Changing a nanobody's side chains against a fungal HPt domain

The surface this nanobody covers is a group of helices on a fungal HPt domain-containing protein, where hydrophobic side chains lie beside polar and acidic ones. All structures and binding effects here are computed rather than measured, and may be mistaken.

Target: MPSDDHNDDGRNATSNLPDLGDAIDKATFGQILEMDDGDDDYDFSRSIVFGFFEQAEETFTDMDEALESKNLEELSRLGHFLKGSSATLGLKKVKDSCEKIQRYGKKENLDGSPQIDEELCLSRITETLKEVKVEYAEAEKTLKKFFNAT

Starting nanobody: QVQLVETGGGLVQAGGSLRLSCAASGRTLRLFPMAWFRQAPGTEREFVALILRGGGTKYADSVKGRFVISRDNDKNMAYLQMNSLKSEDTAIYYCGATRSLDHRLLMEESGYDYWGQGTQVTVSS

Structure prediction before any mutation:
Amino acid sequence: MPSDDHNDDGRNATSNLPDLGDAIDKATFGQILEMDDGDDDYDFSRSIVFGFFEQAEETFTDMDEALESKNLEELSRLGHFLKGSSATLGLKKVKDSCEKIQRYGKKENLDGSPQIDEELCLSRITETLKEVKVEYAEAEKTLKKFFNAT
Amino acid sequence: QVQLVETGGGLVQAGGSLRLSCAASGRTLRLFPMAWFRQAPGTEREFVALILRGGGTKYADSVKGRFVISRDNDKNMAYLQMNSLKSEDTAIYYCGATRSLDHRLLMEESGYDYWGQGTQVTVSS
Repeated sequence: MPSDDHNDDGRNATSNLPDLGDAIDKATFGQILEMDDGDDDYDFSRSIVFGFFEQAEETFTDMDEALESKNLEELSRLGHFLKGSSATLGLKKVKDSCEKIQRYGKKENLDGSPQIDEELCLSRITETLKEVKVEYAEAEKTLKKFFNAT
Repeated sequence: QVQLVETGGGLVQAGGSLRLSCAASGRTLRLFPMAWFRQAPGTEREFVALILRGGGTKYADSVKGRFVISRDNDKNMAYLQMNSLKSEDTAIYYCGATRSLDHRLLMEESGYDYWGQGTQVTVSS
């Protein structure tokens, strides 16, 4: 019985990828590696990923500042920004946590219904920000190990 | 919030060289890619070359081997060394930049938020 778990047909770069755990979507990340012109030296992909690390860490700093100033609108904007960047690299957990921050910053519950209690929104963002930093650290460790081994 | 200014354009004979410069000013924190695009009369703006903050580069096939992009992050400058120029290189050259990370849009005009006014490059026979 064939297994669909080994779907390599349209993604040559993913056939030799190490196990990236749950932190990184192998198929999505493999698409980034294909931008290295087939050399497999990965200089271009490394530049993309390490640029993302710089932006993510700056964004977390901005989120901490926005929390201190209780600026829900800014938190929503920052969550939206990092959600998009994380999605393109295959960081599903980080993407999903950033979407939560985006929704809470819009004064919404996760189902999209209104939440007018701004202190509850801020409290939920505080807890979600702690979670996303842990998820990010796992992804960062995994990807740094990948690029240091190559 | 970010201003881009191109310099270095001009008239050059086929086979010659030019070096374009792009200076970024204003809120340049988190600028990720910087790129050159060009537009000849009656055409759409087309990708020429890009350079990421970390040094990774891509080139359009039509300029590969003749053009070299480089970047000075401390000065917020990008450069395009254009060698072996051909008449089909005649165009207005635009510098673009963005903070956004979306690898699928790096070679697309729509992937860039900030643009300069352009500098004319004319290659005569």

Numbering runs sequentially along each chain, without an antibody scheme. Each mutant is made from the parent sequence, the best design so far.

The first mutant combines T28P, L101I and L106R. In the binder's CDR3, Leu101 rests against target Ile48, Phe52, Ser85 and Leu89, and Leu106 against target Phe44, while CDR1's Thr28 has no lasting contact. Given these changes, the mutant is expected to fall far short of the parent sequence in binding. No reliable bound arrangement emerges. A charge beside Phe44 may be costly, but the changes cannot be judged separately.

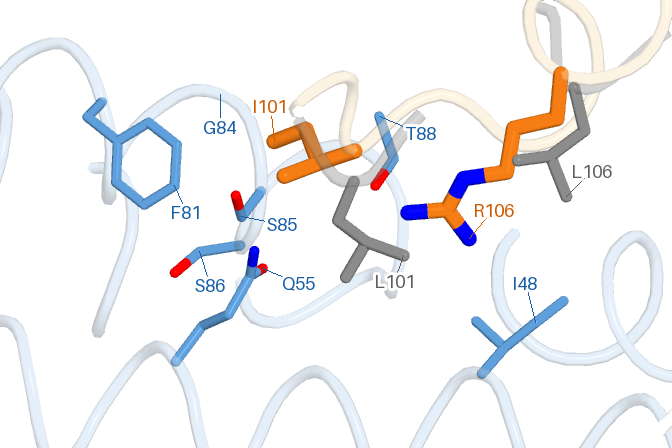
L101I and L106R laid onto the parent's pose, with old side chains gray, new ones orange and target residues, including Ile48 and Ser85, blue. Throughout, dashed lines are the polar contacts of just the one model drawn; the text follows the consensus of the predictions, so the two can differ.

Next come R30V and D102Q. CDR1's Arg30 forms a salt bridge with target Glu58, and CDR3's Asp102 grazes target Thr88. The model suggests that the pair leaves affinity lower than before. Neither new residue holds a contact, and the lost charge pairing is a plausible cause.

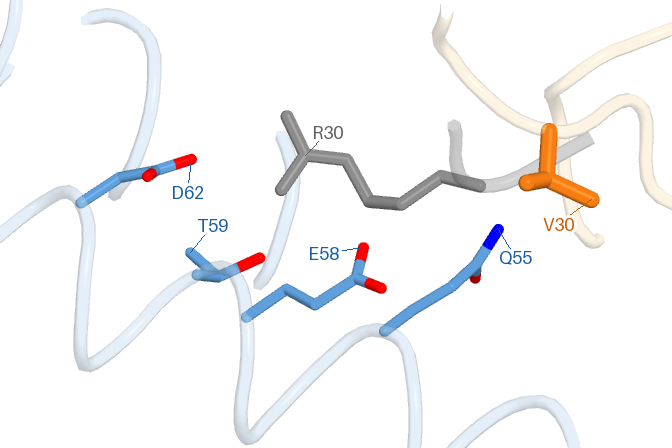
R30V near target Gln55, Glu58 and Asp62.

G56T and L101H alter CDR2's Gly56, whose backbone hydrogen-bonds to target Ser47, and binder Leu101 in its largely hydrophobic site. Together they are predicted to make the nanobody bind far worse. The complex is too uncertain to read, though polar histidine may suit that site poorly, and threonine may restrict the backbone.

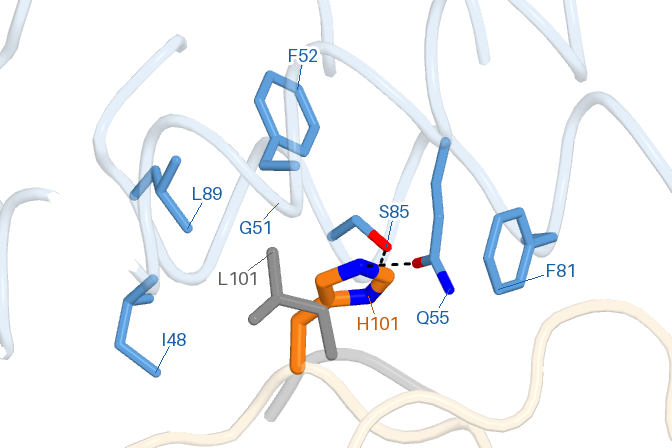
L101H among target Ile48, Phe52 and Leu89.

Another mutant carries L52G, T57A and R104K. CDR2's Leu52 lies across target Phe44, Ser47 and Ile48, while binder Thr57 and Arg104 just brush target Phe44 and Thr88, respectively. Given these changes, binding is expected to fall far below the parent's. No dependable pose is found. Glycine removes leucine's entire side chain, probably the greatest loss of the three.

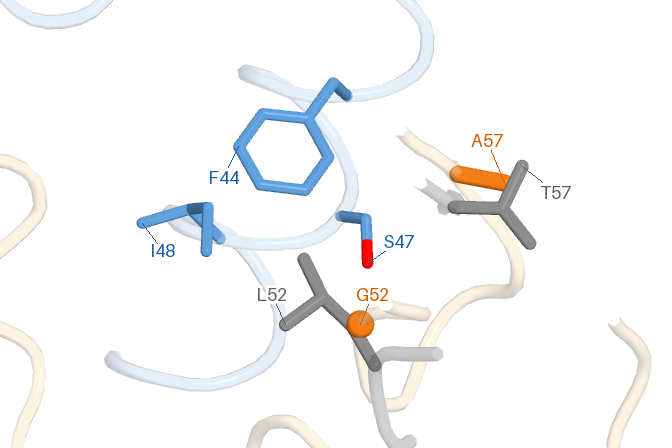
L52G and T57A beside target Phe44, Ser47 and Ile48.

R99Q and L101I both lie in CDR3, where Arg99 makes a backbone hydrogen bond to target Gln55 and Leu101 fills the site around target Phe52. The model suggests that they leave affinity higher than before, and this mutant becomes the parent sequence. Gln99 keeps the bond and adds packing against target Phe81. Ile101 meets target Phe52 and Gln55 and makes a backbone hydrogen bond to target Thr88. The loop may simply fit better. L101I is evidently tolerable here, which points suspicion at its partners in the first mutant.

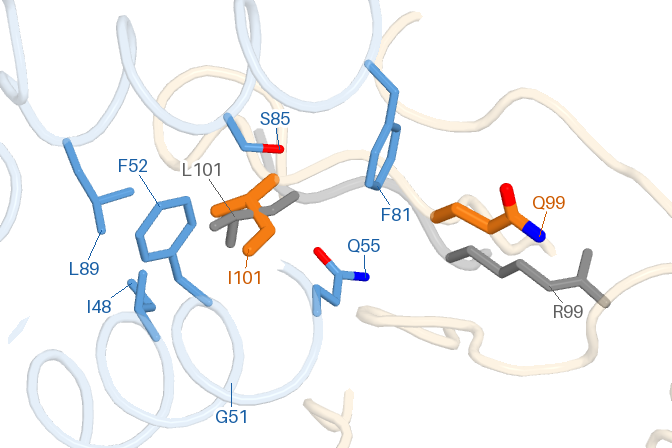
R99Q and L101I with target Phe52, Gln55 and Phe81.

K58L and L106E replace two binder residues that lean on target Phe44. Lys58 also hydrogen-bonds to the backbone of target Met35 and pairs with target Asp37. The changes are predicted to make binding far worse. The mutant cannot be placed reliably. Leucine cannot supply lysine's polar bonds, and glutamate is probably a poor neighbor for an aromatic ring.

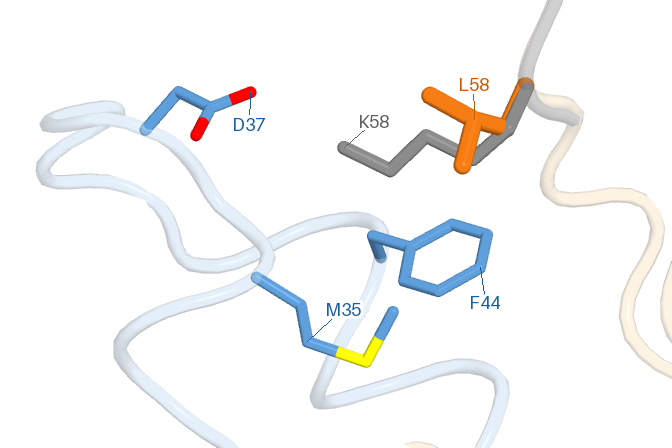
K58L laid onto the parent's pose, near target Met35, Asp37 and Phe44.

F32S, G56F and T57H follow. CDR1's Phe32 covers target Ile48 and Gly51, while binder Gly56 bonds to target Ser47 and binder Thr57 skims target Phe44. This mutant is expected to trail the parent sequence badly in binding. Its placement is uncertain, but serine may leave a hydrophobic patch uncovered while the larger residues crowd CDR2.

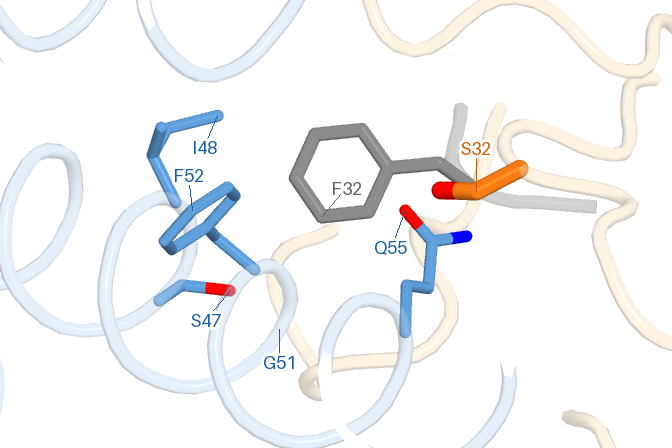
F32S facing target Ile48, Gly51 and Gln55.

G54F and I101R enlarge binder Gly54, which scarcely reaches target Ser47, and binder Ile101, which contacts target Phe52, Gln55 and Thr88. The model suggests that affinity ends up much lower. Phe54 gains target Ser47, Phe50 and Gly51. Arg101 keeps the Thr88 bond but trades its former packing for target Ser85, and binder Leu106 leaves target Phe44. A charge in the hydrophobic site may outweigh the added contacts.

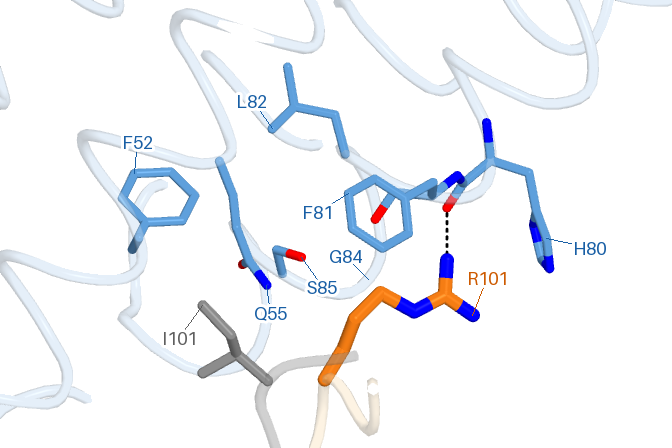
I101R among target Phe52, Phe81 and Ser85.

G54A changes the same glycine near target Ser47, alongside E108R at a CDR3 position with no stable contact. The pair is predicted to make the nanobody bind better, and both changes enter the parent sequence. Ala54 sits against target Ser47 and Phe50. Binder Ile101 now packs against target Thr88 and Leu89, giving up its hydrogen bond and its contact with target Gln55. Alanine's methyl group may fill a small gap, although Arg108, still without a partner, could help indirectly.

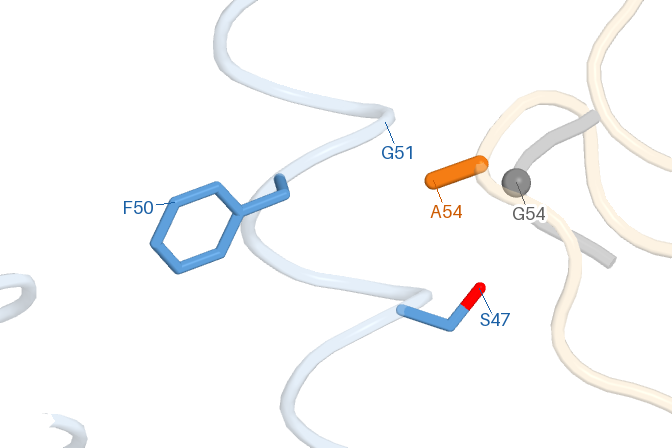
G54A beside target Ser47, Phe50 and Gly51.

R27L, L29W and L50K come together. Binder Arg27 pairs with target Glu74 close to the like-charged target Arg77, and binder Leu29 and Leu50 touch target Glu58 and Phe44, respectively. Given these changes, the mutant is expected to fall far short of the parent in binding. No trustworthy complex results. Charge again replaces a leucine beside Phe44, a possible cause, though the CDR1 changes may contribute.

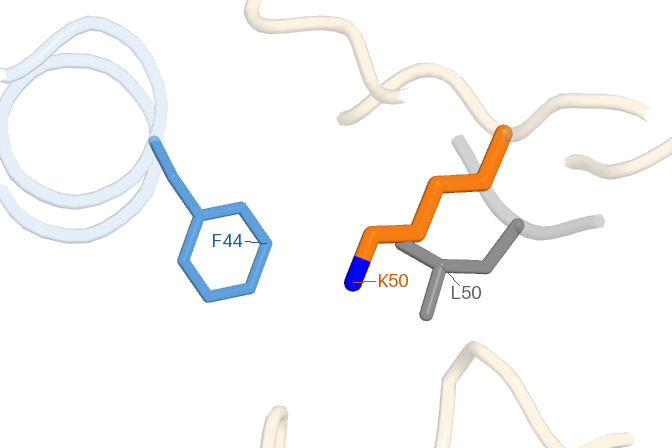
L50K next to target Phe44.

R27K, G56N and I101V affect the salt bridge to target Glu74, the backbone bond to target Ser47, and the packing against target Phe52, Ser85, Thr88 and Leu89, respectively. Modelled affinity is lower than before. Lys27 loses the bridge but stays near target Arg77, Val101 only grazes its site, and binder Arg30 loses contacts with target Gln55 and Phe81. These losses seem to outweigh Asn56's contacts with target Asp43, Phe44 and Ser47.

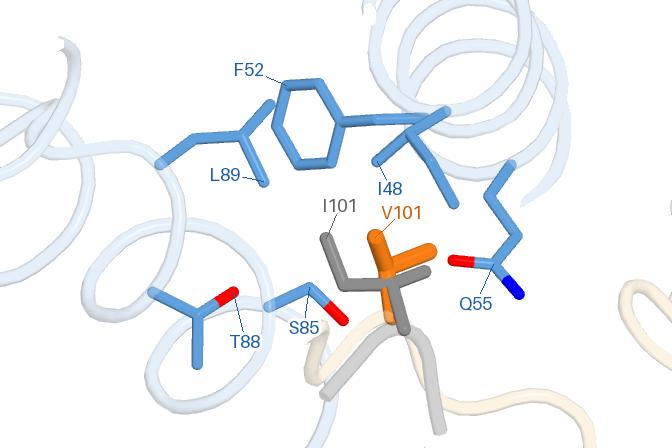
I101V among target Phe52, Ser85, Thr88 and Leu89.

H103P and R104I alter CDR3, where His103 lies against target Ile32 and Met35 and Arg104 has no regular partner. They are predicted to make the nanobody bind worse. Pro103 keeps both contacts and Ile104 gains none, while binder Gly55 loses a backbone hydrogen bond to target Ser47, perhaps through a shift in pose.

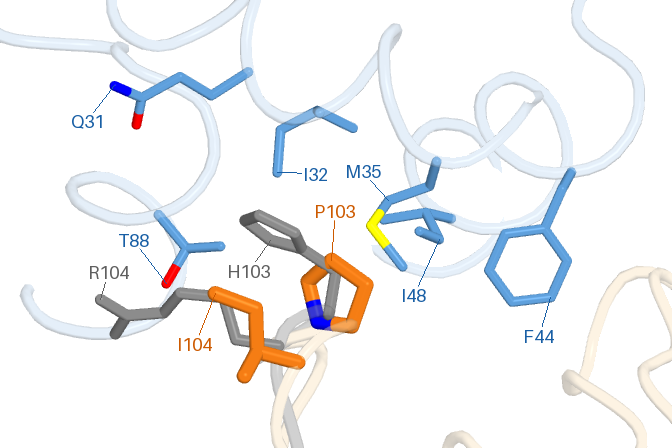
H103P and R104I near target Ile32, Met35 and Thr88.

L31Y is then paired with H103P. CDR1's Leu31 has no lasting contact, and binder His103 again starts against target Ile32 and Met35. This mutant is expected to bind far less well than the parent sequence. Yet Tyr31 reaches target Glu54 and Glu58, Pro103 adds target Phe44 and Ile48, and binder Asp102 gains target Thr88. Binder Arg30 loses its hold on target Gln55 and Asp62, but the contacts do not clearly explain so large a drop.

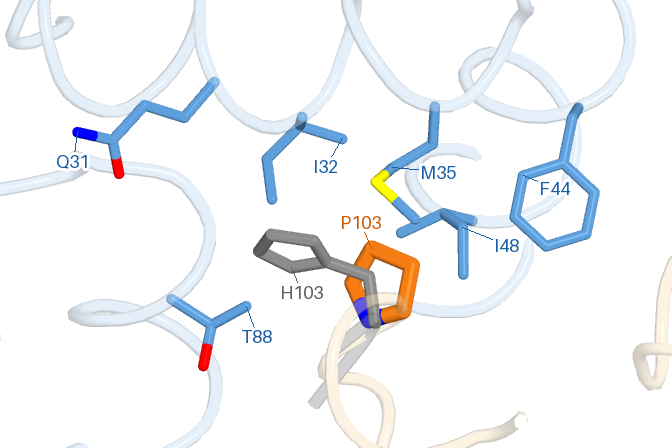
H103P with target Ile32, Met35, Phe44 and Ile48.

L31Y with R104I changes two binder residues that both lack steady partners. The model suggests that this leaves affinity much lower. Neither new side chain engages the target, while binder Arg30 loses target Gln55 and Phe81, so the effect may be indirect, through loop shape.

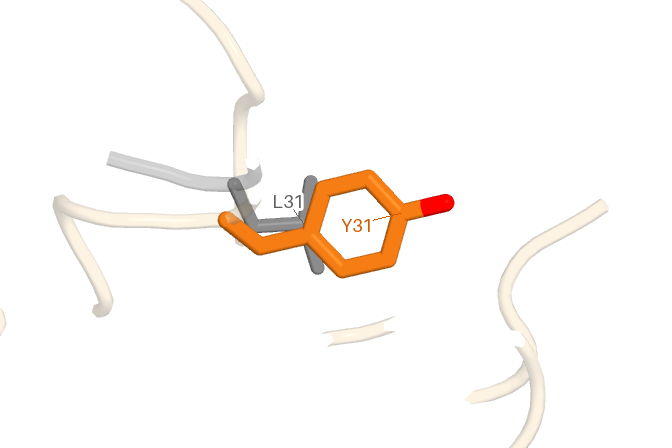
L31Y, with no target residue close enough to draw.

L31Y, P33N and H103P combine changes at CDR1's Leu31 and Pro33, neither in steady contact, with one at binder His103, beside target Ile32 and Met35. They are predicted to make the nanobody bind better, and all three are kept. Tyr31 touches target Glu58, Pro103 retains histidine's partners, and binder Asp102 gains target Thr88. Binder Arg30 again loses target Gln55 and Asp62, so that loss alone cannot explain the earlier drop. Only P33N separates this mutant from the L31Y and H103P pair, so it makes the difference in this background. Asn33 has no stable contact, and removing proline may let CDR1 accommodate the tyrosine.

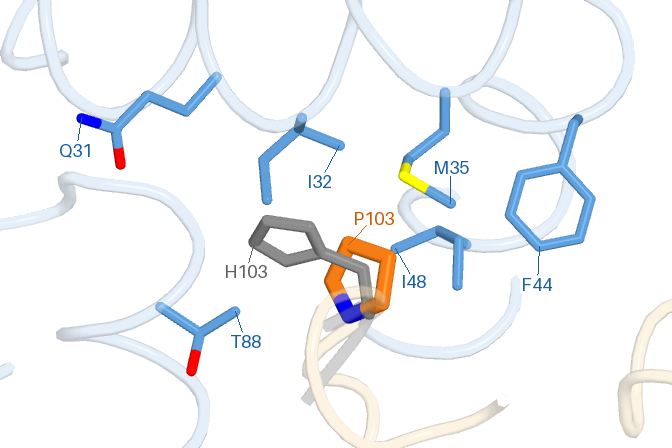
H103P beside target Gln31, Ile32 and Met35.

This mutant is the best design overall, with predicted binding far better than at the start. It carries L31Y, P33N, G54A, R99Q, L101I, H103P and E108R.

Final nanobody: QVQLVETGGGLVQAGGSLRLSCAASGRTLRYFNMAWFRQAPGTEREFVALILRAGGTKYADSVKGRFVISRDNDKNMAYLQMNSLKSEDTAIYYCGATQSIDPRLLMRESGYDYWGQGTQVTVSS

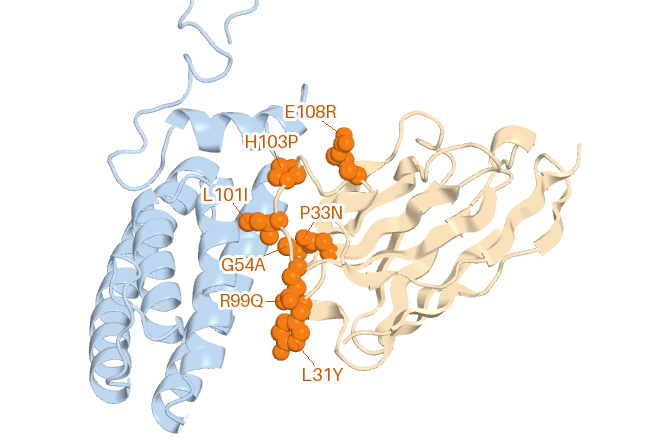
The final complex, with the target pale blue, the binder pale orange and side chains that differ from the start as orange spheres.

The predictions favor a binder that covers the target's hydrophobic residues with nonpolar side chains. That means leucines at binder positions 50 and 52 over target Phe44, isoleucine at 101 against target Phe52 and Leu89, and, in the company of Tyr31 and Asn33, proline at 103 against target Ile32 and Met35. Around these, they favor polar anchors: binder Lys58 bonding to target Met35, Gln99 to target Gln55, and Arg53 pairing with target Glu54 and Glu58. Small binder residues, Ala54 and Gly56, suit the approach to target Ser47.

They disfavor mutants that put charge at binder positions 50, 101 or 106, shrink the side chains at 32, 52 or 101, or enlarge Gly56. Because these changes come in combinations, each preference is an inference, and a change that accompanies a predicted loss in one background can belong to a gain in another.